The starting design is a nanobody modelled against the PrcB C-terminal domain-containing protein from Alphaproteobacteria. It lies across the target's strands and neighboring loops, using all three CDRs and some framework.

Target sequence: MASCPHVSRDWQAWISAMPGPDAKRTLHITGMVDMPTPGYSVKLVGGPADRMQPPGLRFQLEATPPDGMVTQVITSAEVNYSEPTPYPQVREIMISCGDRPLATITEVPVAQ

Starting nanobody: QVQLVESGGGLVQAGGSLRLSCGASGTISSIPRIGWYRQASGKQRELVASILDDGYTNYADSVKGRFTISRDNAKNTVYLQMNSLKPEDTAVYYCKAYVLRGSKLESYWGQGTQVTVSS

Folding the sequences together gives this model.
Amino acid sequence: MASCPHVSRDWQAWISAMPGPDAKRTLHITGMVDMPTPGYSVKLVGGPADRMQPPGLRFQLEATPPDGMVTQVITSAEVNYSEPTPYPQVREIMISCGDRPLATITEVPVAQ
Amino acid sequence: QVQLVESGGGLVQAGGSLRLSCGASGTISSIPRIGWYRQASGKQRELVASILDDGYTNYADSVKGRFTISRDNAKNTVYLQMNSLKPEDTAVYYCKAYVLRGSKLESYWGQGTQVTVSS
């Protein structure tokens, strides 16, 4: 079904607090992946945290191919992830597609 | 709807300096991250520098020590001070902003500004 990229770049992550009386933390992850054709949809699906403190988090890249016929031109696709997190700090983020490791993000600053 | 407008590009001799600006306008609640990317002819667009709303910065290795990113949150503007420019820095420079709308992160690109460094 989905093709896993061999090349990725520009991975960054951070944790932000949302404004309001019940300020909440959101984990943001961004990056770029090279897909074999234009038209792929890409997303990160959150996986388990390890038992370290602060925890490391594991994510899977899910890539959905385009509908119909497209040209065979390698095309960069943007990955954007933003979801609530219970963790005040994260030590690292590991990103894989199937069994293929794509990146490890080791700087996850907390902004506010 | 968010619009990004870059300025400050141009032709400069090697060793010279330029300062790029990117102003963000439109319906904006917050911009947690904003940065600069560049694309040289025939190459892929690459991250040059980015800055979080609390001032945390990240730089590509090729520009560390020469480029400085800063932002003015009151004006929704980001700057890239480029010193000790090299011909290899020749590229179109794009501003990119990540904008929060509620809990959803969306990104916007500027139209780009050309930087040409002559030897």
């Amino acid at each position: 079904m989905a093709s896993c990229p061999h090349v990725s770049r520009d991975w960054q992550a951070w944790i932000s607090a949302m404004p309001g009386p019940d300020a909440k933390r959101t984990l943001h992850i961004t990056g770029m992946v090279d897909m074999p054709t234009p038209g792929y949809s890409v997303k990160l699906v959150g996986g388990p945290a390890d038992r370290m403190q602060p925890p490391g988090l594991r994510f899977q890249l899910e890539a959905t191919p385009p509908d119909g016929m497209v040209t065979q031109v390698i095309t960069s696709a943007e990955v954007n992830y933003s979801e609530p997190t219970p963790y005040p700090q994260v030590r690292e983020i590991m990103i894989s597609c199937g069994d293929r490791p794509l990146a490890t993000i080791t700087e996850v600053p907390v902004a506010q | 709807q968010v619009q990004l407008v870059e300025s400050g590009g141009g032709l400069v001799q090697a060793g010279g300096s330029l300062r790029l600006s990117c102003g963000a306008s439109g319906t904006i609640s917050s911009i947690p991250r904003i940065g600069w990317y560049r694309q040289a002819s025939g190459k892929q667009r690459e991250l040059v520098a980015s800055i979080l709303d609390d001032g945390y910065t990240n730089y590509a290795d090729s520009v560390k020590g020469r480029f400085t990113i800063s932002r003015d949150n009151a004006k929704n503007t980001v700057y890239l001070q480029m010193n000790s420019l090299k011909p290899e820095d020749t590229a179109v420079y794009y501003c990119k902003a990540y904008v929060l709308r509620g809990s959803k992160l969306e990104s916007y690109w500027g139209q780009g500004t050309q930087v040409t460094v002559s030897s």

Residues are numbered sequentially along each chain, not by an antibody scheme. All structures and binding outcomes here are computed rather than measured.

In CDR1, Arg33 hydrogen bonds to target Gln12 and Thr30 and, like Pro32, packs against target Trp14. In CDR2, Ser50 also bonds to target Gln12, while Leu52, Asp54 and Tyr56 cover the target loop from Glu107 to Ala111. CDR3 surrounds target Glu78 with a salt bridge from Lys96 and hydrogen bonds from Tyr98 and Ser107. Each trial is compared with the baseline, the best design so far.

The first trial is Tyr56Glu + Tyr98Phe. Tyr56 hydrogen bonds to target Glu107 and rests on Pro109, while Tyr98 lies against target Thr30 and Glu78, bonding to the latter. The result is a large predicted loss, and no reliable pose emerges. A glutamate at 56 may repel target Glu107, and phenylalanine lacks the hydroxyl that bonded to target Glu78, but the two effects cannot be separated.

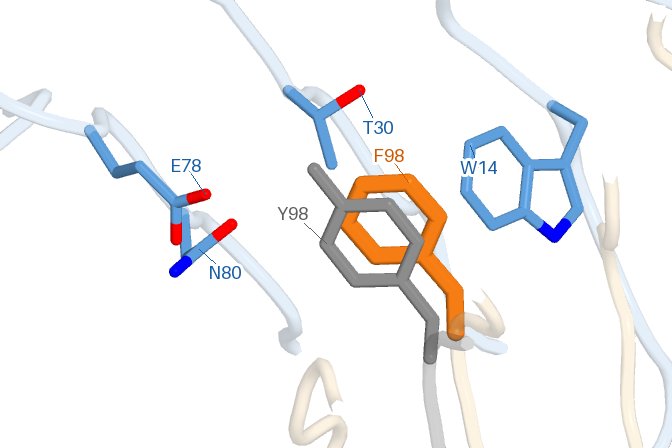
Tyr98Phe near target Trp14, Thr30, Glu78 and Asn80, with the old side chain gray, the new one orange and target residues blue. Only one of the repeated predictions is pictured each time, with dashes for its possible hydrogen bonds; the text counts only contacts that most of the models share.

Tyr56Trp + Tyr98Thr replaces the same tyrosines, which face target Glu107 and Pro109, and target Thr30 and Glu78, respectively. The modelled interaction gets much weaker. With no trustworthy pose, the reason is conjecture: threonine is probably too short to fill a tyrosine's place, and tryptophan presents its hydrogen-bond donor at a different angle.

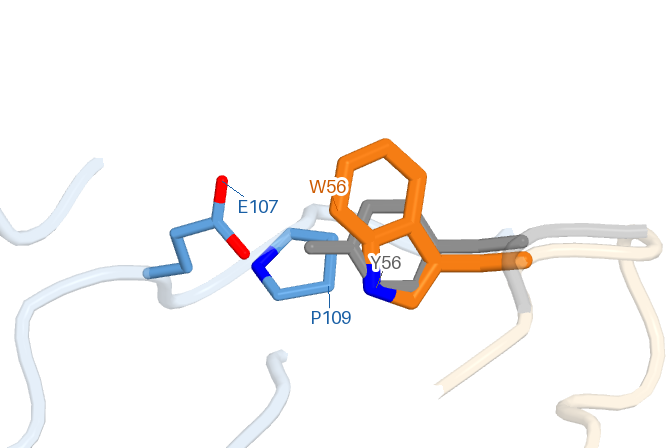
Tyr56Trp beside target Glu107 and Pro109.

Next comes Arg33Tyr + Leu105Val. Arg33 bonds to target Gln12 and Thr30 and lies against Gln12 and Trp14; Leu105, in CDR3, also touches target Trp14. The modelled interface improves, and the pair becomes the baseline. Tyr33 keeps the packing and the bond to target Gln12, while Val105 sits against target His28 and Ser82. Framework Gln44 now reaches target Arg9 and the backbone of Ile74. Tyr98 and Ser107 give up their bonds to target Glu78, with Tyr98 bonding to target Thr30 and Asn80 instead. An aromatic ring plausibly suits the tryptophan surface, though the benefit could come from either change or the wider adjustment.

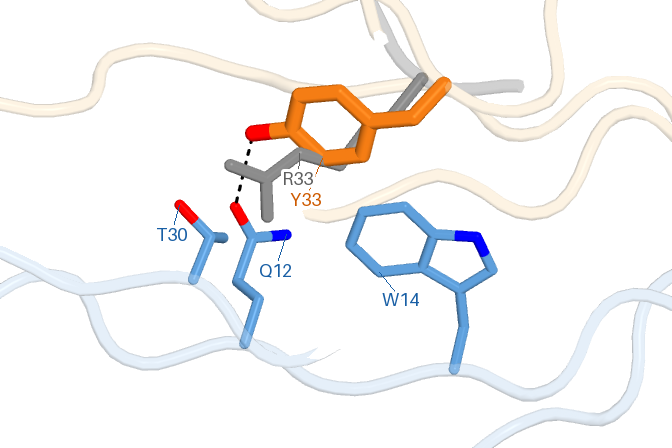
Arg33Tyr with target Gln12, Trp14 and Thr30.

Asp54Gly + Tyr56Trp alters CDR2, where Asp54 touches target Ala111 and Tyr56 engages target Glu107 and Pro109. This is computed to be unfavorable. Gly54 makes no lasting contact, and Trp56 lies against both of tyrosine's partners without the hydrogen bond. Tyr98 also loses its bond to target Thr30. Extra aromatic bulk apparently does not make up for these missing interactions.

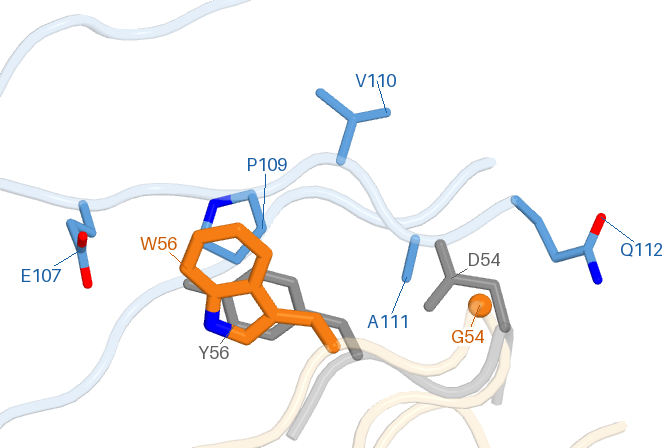
Tyr56Trp and Asp54Gly along the target loop containing Glu107, Pro109 and Ala111.

In Tyr33Ile + Asn58Gln, the outgoing tyrosine bonds to target Gln12 and packs against it and Trp14, while Asn58 of CDR2 only grazes target Gln12. The modelled interface deteriorates sharply, leaving the nanobody without a dependable placement. Isoleucine has neither tyrosine's reach nor its polar tip, a likely cause, although the longer Gln58 may contribute.

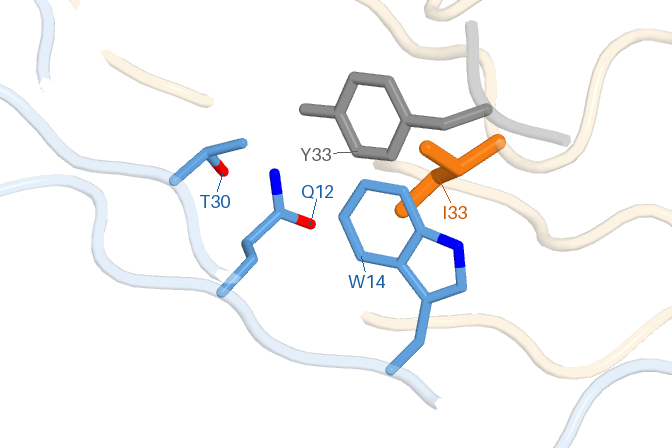
Tyr33Ile near target Gln12, Trp14 and Thr30.

Tyr33Leu + Val105Leu again replaces the ring on target Gln12 and Trp14, and returns position 105, now against target His28 and Ser82, to its original residue. A large loss is predicted, with no credible pose. Since the starting design accommodates Leu105, suspicion falls mainly on Leu33. Hydrophobicity alone seems insufficient beside a glutamine that offers hydrogen bonds.

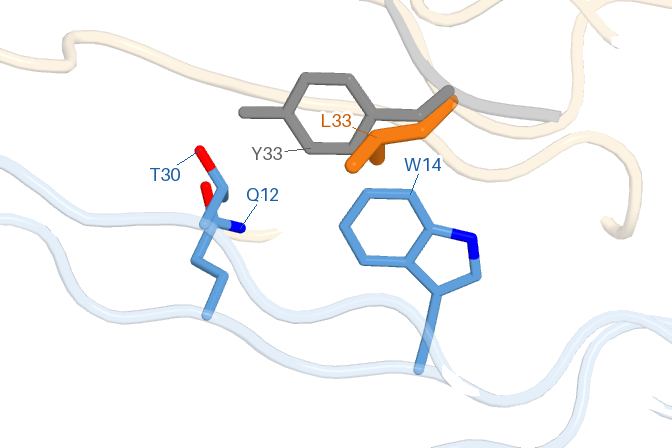
Tyr33Leu near target Gln12, Trp14 and Thr30, with the variant laid onto the baseline pose.

The next trial is Pro32Val + Tyr98Phe. Pro32 now only brushes target Trp14, whereas Tyr98 packs against target Trp14 and Thr30 and bonds to Thr30 and Asn80. The pair is computed to be strongly unfavorable, and its placement is uncertain. It removes both a hydroxyl and proline's restraint on the CDR1 backbone, but no contacts are available to show whether either matters.

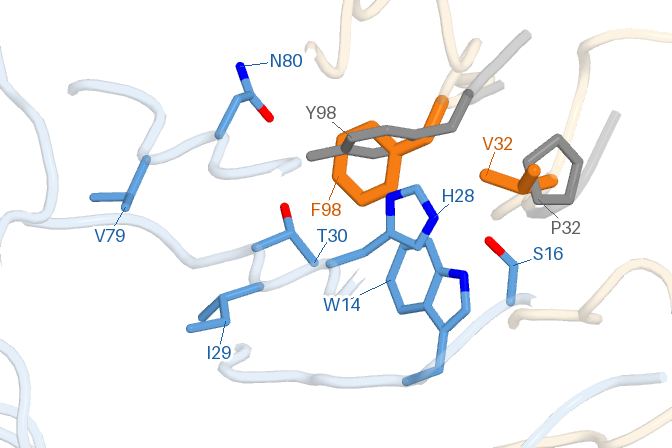
Tyr98Phe and Pro32Val near target Trp14, His28, Thr30 and Asn80, with the variant laid onto the baseline pose.

Pro32Ile + Leu52Pro changes the same lightly engaged proline together with Leu52, which spans target Trp14, Pro109 and Ala111. Again the modelled interaction gets far weaker and no convincing pose is found. Proline at 52 would shrink that nonpolar bridge and could distort CDR2, since it cannot donate a backbone hydrogen bond. The share due to Ile32 is unknown.

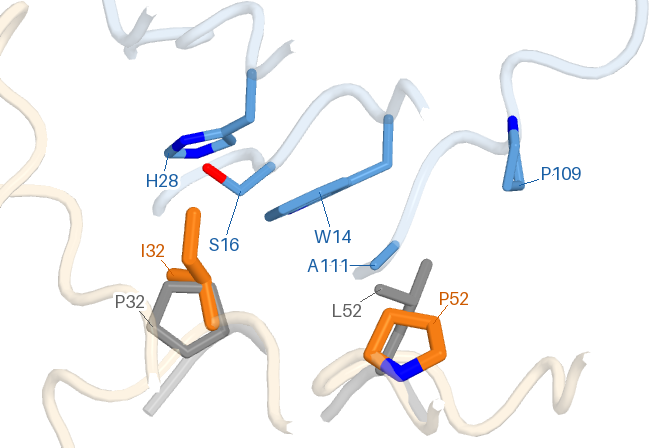
Leu52Pro and Pro32Ile near target Trp14, Pro109 and Ala111, with the variant laid onto the baseline pose.

Leu52Gln + Ser107Thr puts an amide in place of the leucine on target Trp14, Pro109 and Ala111, and adds a methyl group to a CDR3 serine that scarcely reaches target Asn80. The outcome is a large predicted loss, without a reliable complex to inspect. Burying an amide on a nonpolar patch costs it its bonds to water, which may explain the result, though Thr107 could add to it.

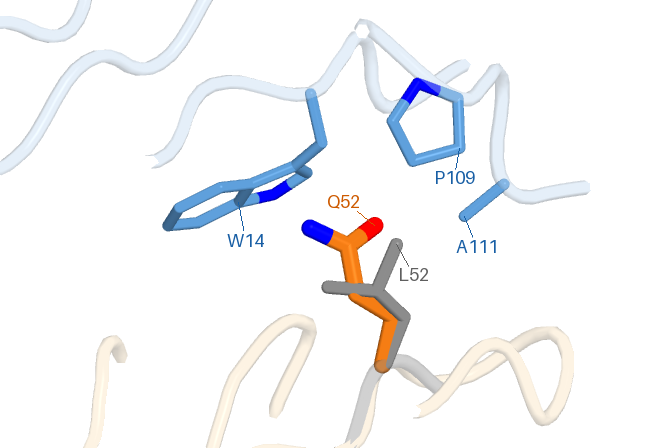
Leu52Gln near target Trp14, Pro109 and Ala111, with the variant laid onto the baseline pose.

Asp54Asn + Tyr98Phe removes the charge from the residue touching target Ala111, and the hydroxyl from the ring bonded to target Thr30 and Asn80. Here the modelled interaction gets stronger, and both changes join the baseline. Asn54 stays against target Ala111, and Phe98 packs on target Trp14, Thr30 and Asn80. The hydroxyl is dispensable in this setting, and a neutral amide may sit more comfortably than a carboxylate by the target loop. Tyr98Phe also appeared in two large predicted losses, which shows how poorly a paired trial judges one change.

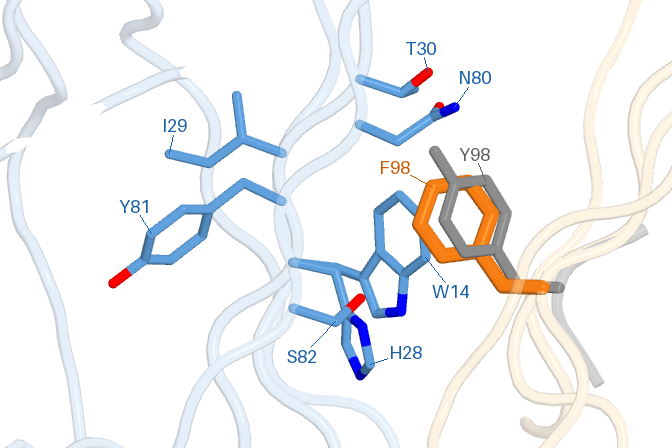
Tyr98Phe among target Trp14, His28, Thr30 and Asn80.

Ser50Ala + Ser107Thr tests two serines, which in this baseline hydrogen bond to target Gln12 and Asn80, respectively. The modelled interface deteriorates. Ala50 hardly reaches its partner, and Thr107 touches target Asn80 without bonding. Some packing appears around target His28 and Thr30, but Leu52 loses target Pro109 and Ala111. The small hydroxyls may help hold the nanobody in register.

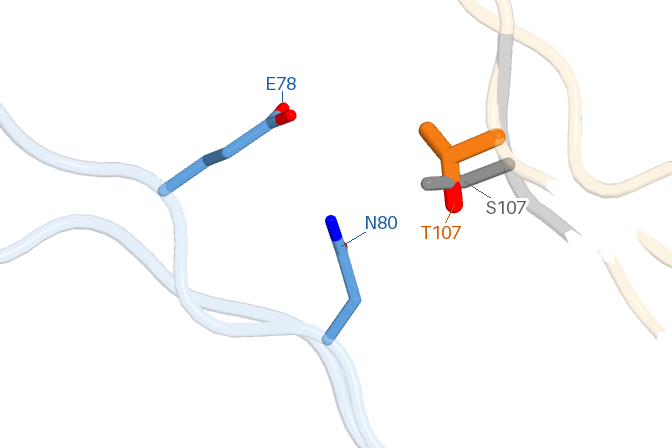
Ser107Thr near target Glu78 and Asn80.

In Pro32Val + Asn58Thr, the proline is in marginal contact with target Trp14 and His28, and the asparagine now bonds to target Gln12. Predicted binding is about the same, so the baseline stays. Val32 is just as peripheral and Thr58 preserves the bond, consistent with each doing its predecessor's job. Valine at 32 is therefore tolerated in at least this context.

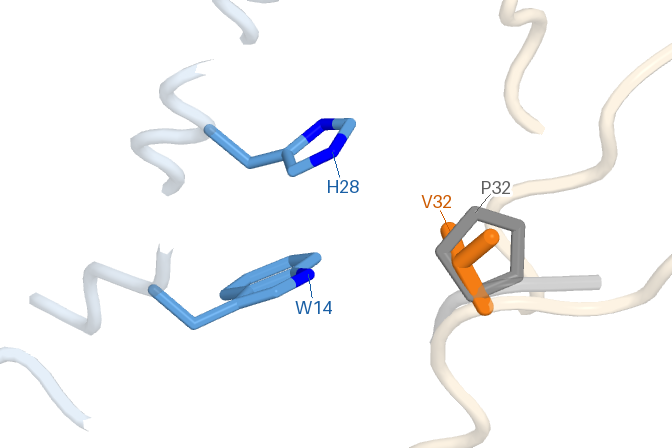
Pro32Val beside target Trp14 and His28.

Lys104Asp + Glu106Lys reverses two CDR3 charges, neither in steady contact with the target. The modelled interaction is essentially unchanged, and the pair is not kept. The new side chains also stay clear of the target, and the net charge is the same, which probably explains the indifference.

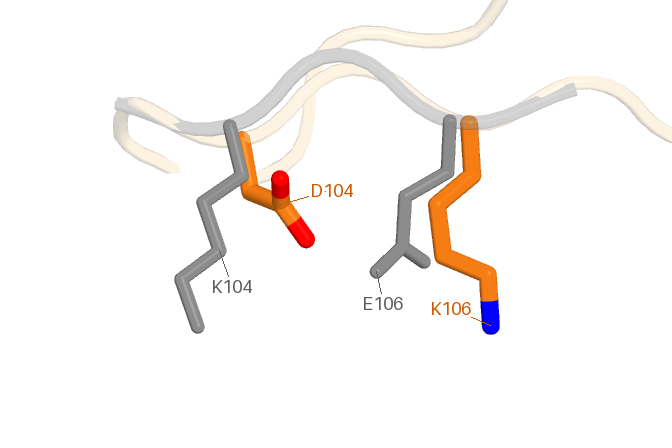
Lys104Asp and Glu106Lys, with no target residue close enough to be drawn.

Tyr33Thr + Ser107Leu replaces the ring that engages target Gln12 and Trp14 and the serine bonded to target Asn80. This is computed to be highly unfavorable. The nanobody adopts a different pose, with Thr33 on target Pro86 and Leu107 on target Pro84. These contacts more likely reflect the loss of the original anchoring than a useful alternative site.

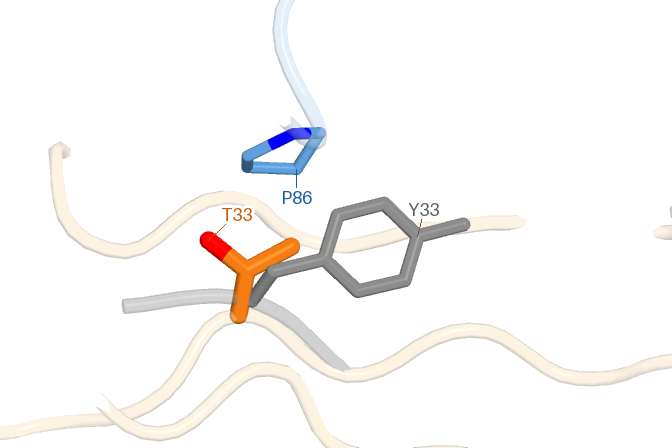
Tyr33Thr near target Pro86, with the baseline nanobody laid onto the new pose.

Ile34Thr + Asn58Thr combines a CDR1 position that has no steady target contact with the one bonded to target Gln12. The result is a predicted gain, and the pair is carried forward. Thr34 still makes no lasting contact and Thr58 keeps the bond, so the contacts do not explain it. Because Asn58Thr made no apparent difference alongside Pro32Val, an indirect effect of Thr34 on neighboring Tyr33 is possible, but unproven.

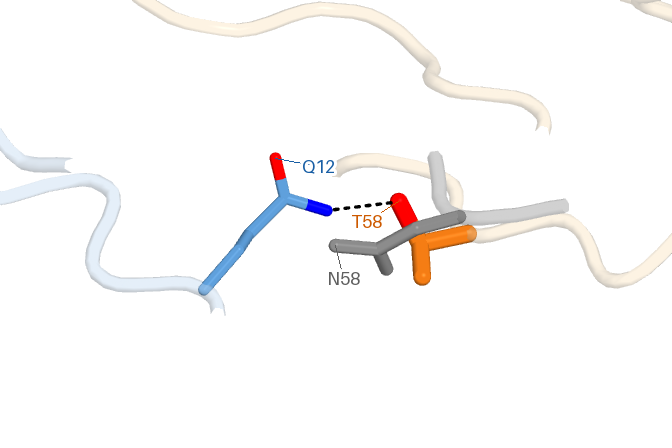
Asn58Thr beside target Gln12.

Tyr33Gln + Phe98Met exchanges two rings for flexible chains. Tyr33 engages target Gln12 and Trp14, and Phe98 covers target Trp14, Thr30 and Asn80. The modelled interface deteriorates greatly. Gln33 still bonds to target Gln12 but no longer packs against it, and Met98 loses target Thr30. Although Pro32 gains some packing, framework Gln44 loses its bonds to target Ile74 and Ser76. Broad, rigid side chains seem to support the pose in a way that retaining a hydrogen bond cannot.

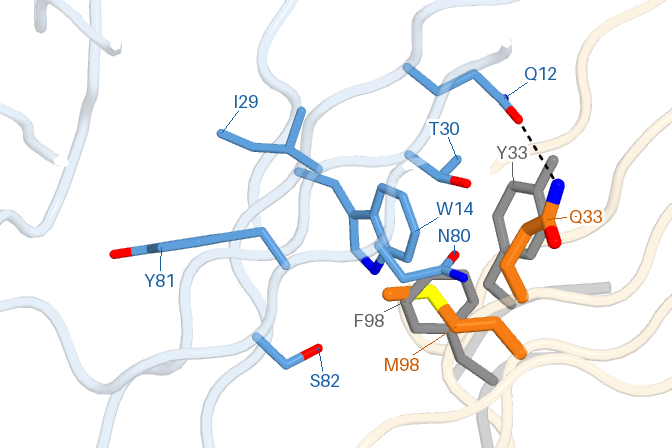
Phe98Met and Tyr33Gln near target Gln12, Trp14, Thr30 and Asn80.

The best design overall carries Arg33Tyr + Ile34Thr + Asp54Asn + Asn58Thr + Tyr98Phe + Leu105Val. It is predicted to bind far better than the start, with a confidently modelled interface.

Final nanobody: QVQLVESGGGLVQAGGSLRLSCGASGTISSIPYTGWYRQASGKQRELVASILDNGYTTYADSVKGRFTISRDNAKNTVYLQMNSLKPEDTAVYYCKAFVLRGSKVESYWGQGTQVTVSS

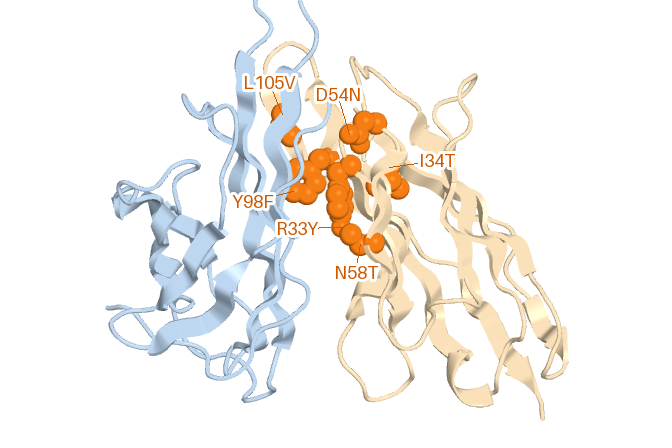
The final complex, with the target pale blue, the nanobody pale orange and side chains that differ from the start as orange spheres.

For this target, the predictions favor covering its Trp14 with aromatic rings at binder positions 33 and 98 and a leucine at 52, which also reaches target Pro109 and Ala111. Position 33 does best with tyrosine, whose polar tip joins Ser50 and Thr58 in bonding to target Gln12. At 98, the ring appears to matter more than the hydroxyl.

Around this center, the favored binder offers Tyr56 to target Glu107 and Pro109, Asn54 to the backbone of target Val110, and Ser107 to target Asn80. Lys96 makes a salt bridge with target Glu78, and Val105 packs against target His28 and Ser82. Leu100 rests on target Met18 and Pro19, while framework Gln44, Leu47 and Trp109 extend the interface; these and Lys96 were never varied.

The predictions argue against aliphatic or small polar residues at 33, nonaromatic residues at 98, proline or glutamine at 52, glutamate or tryptophan at 56, glycine at 54, and replacing the serines at 50 and 107. Every change was tested in a pair, so the best supported preferences are those that recur with different partners, above all tyrosine at binder position 33.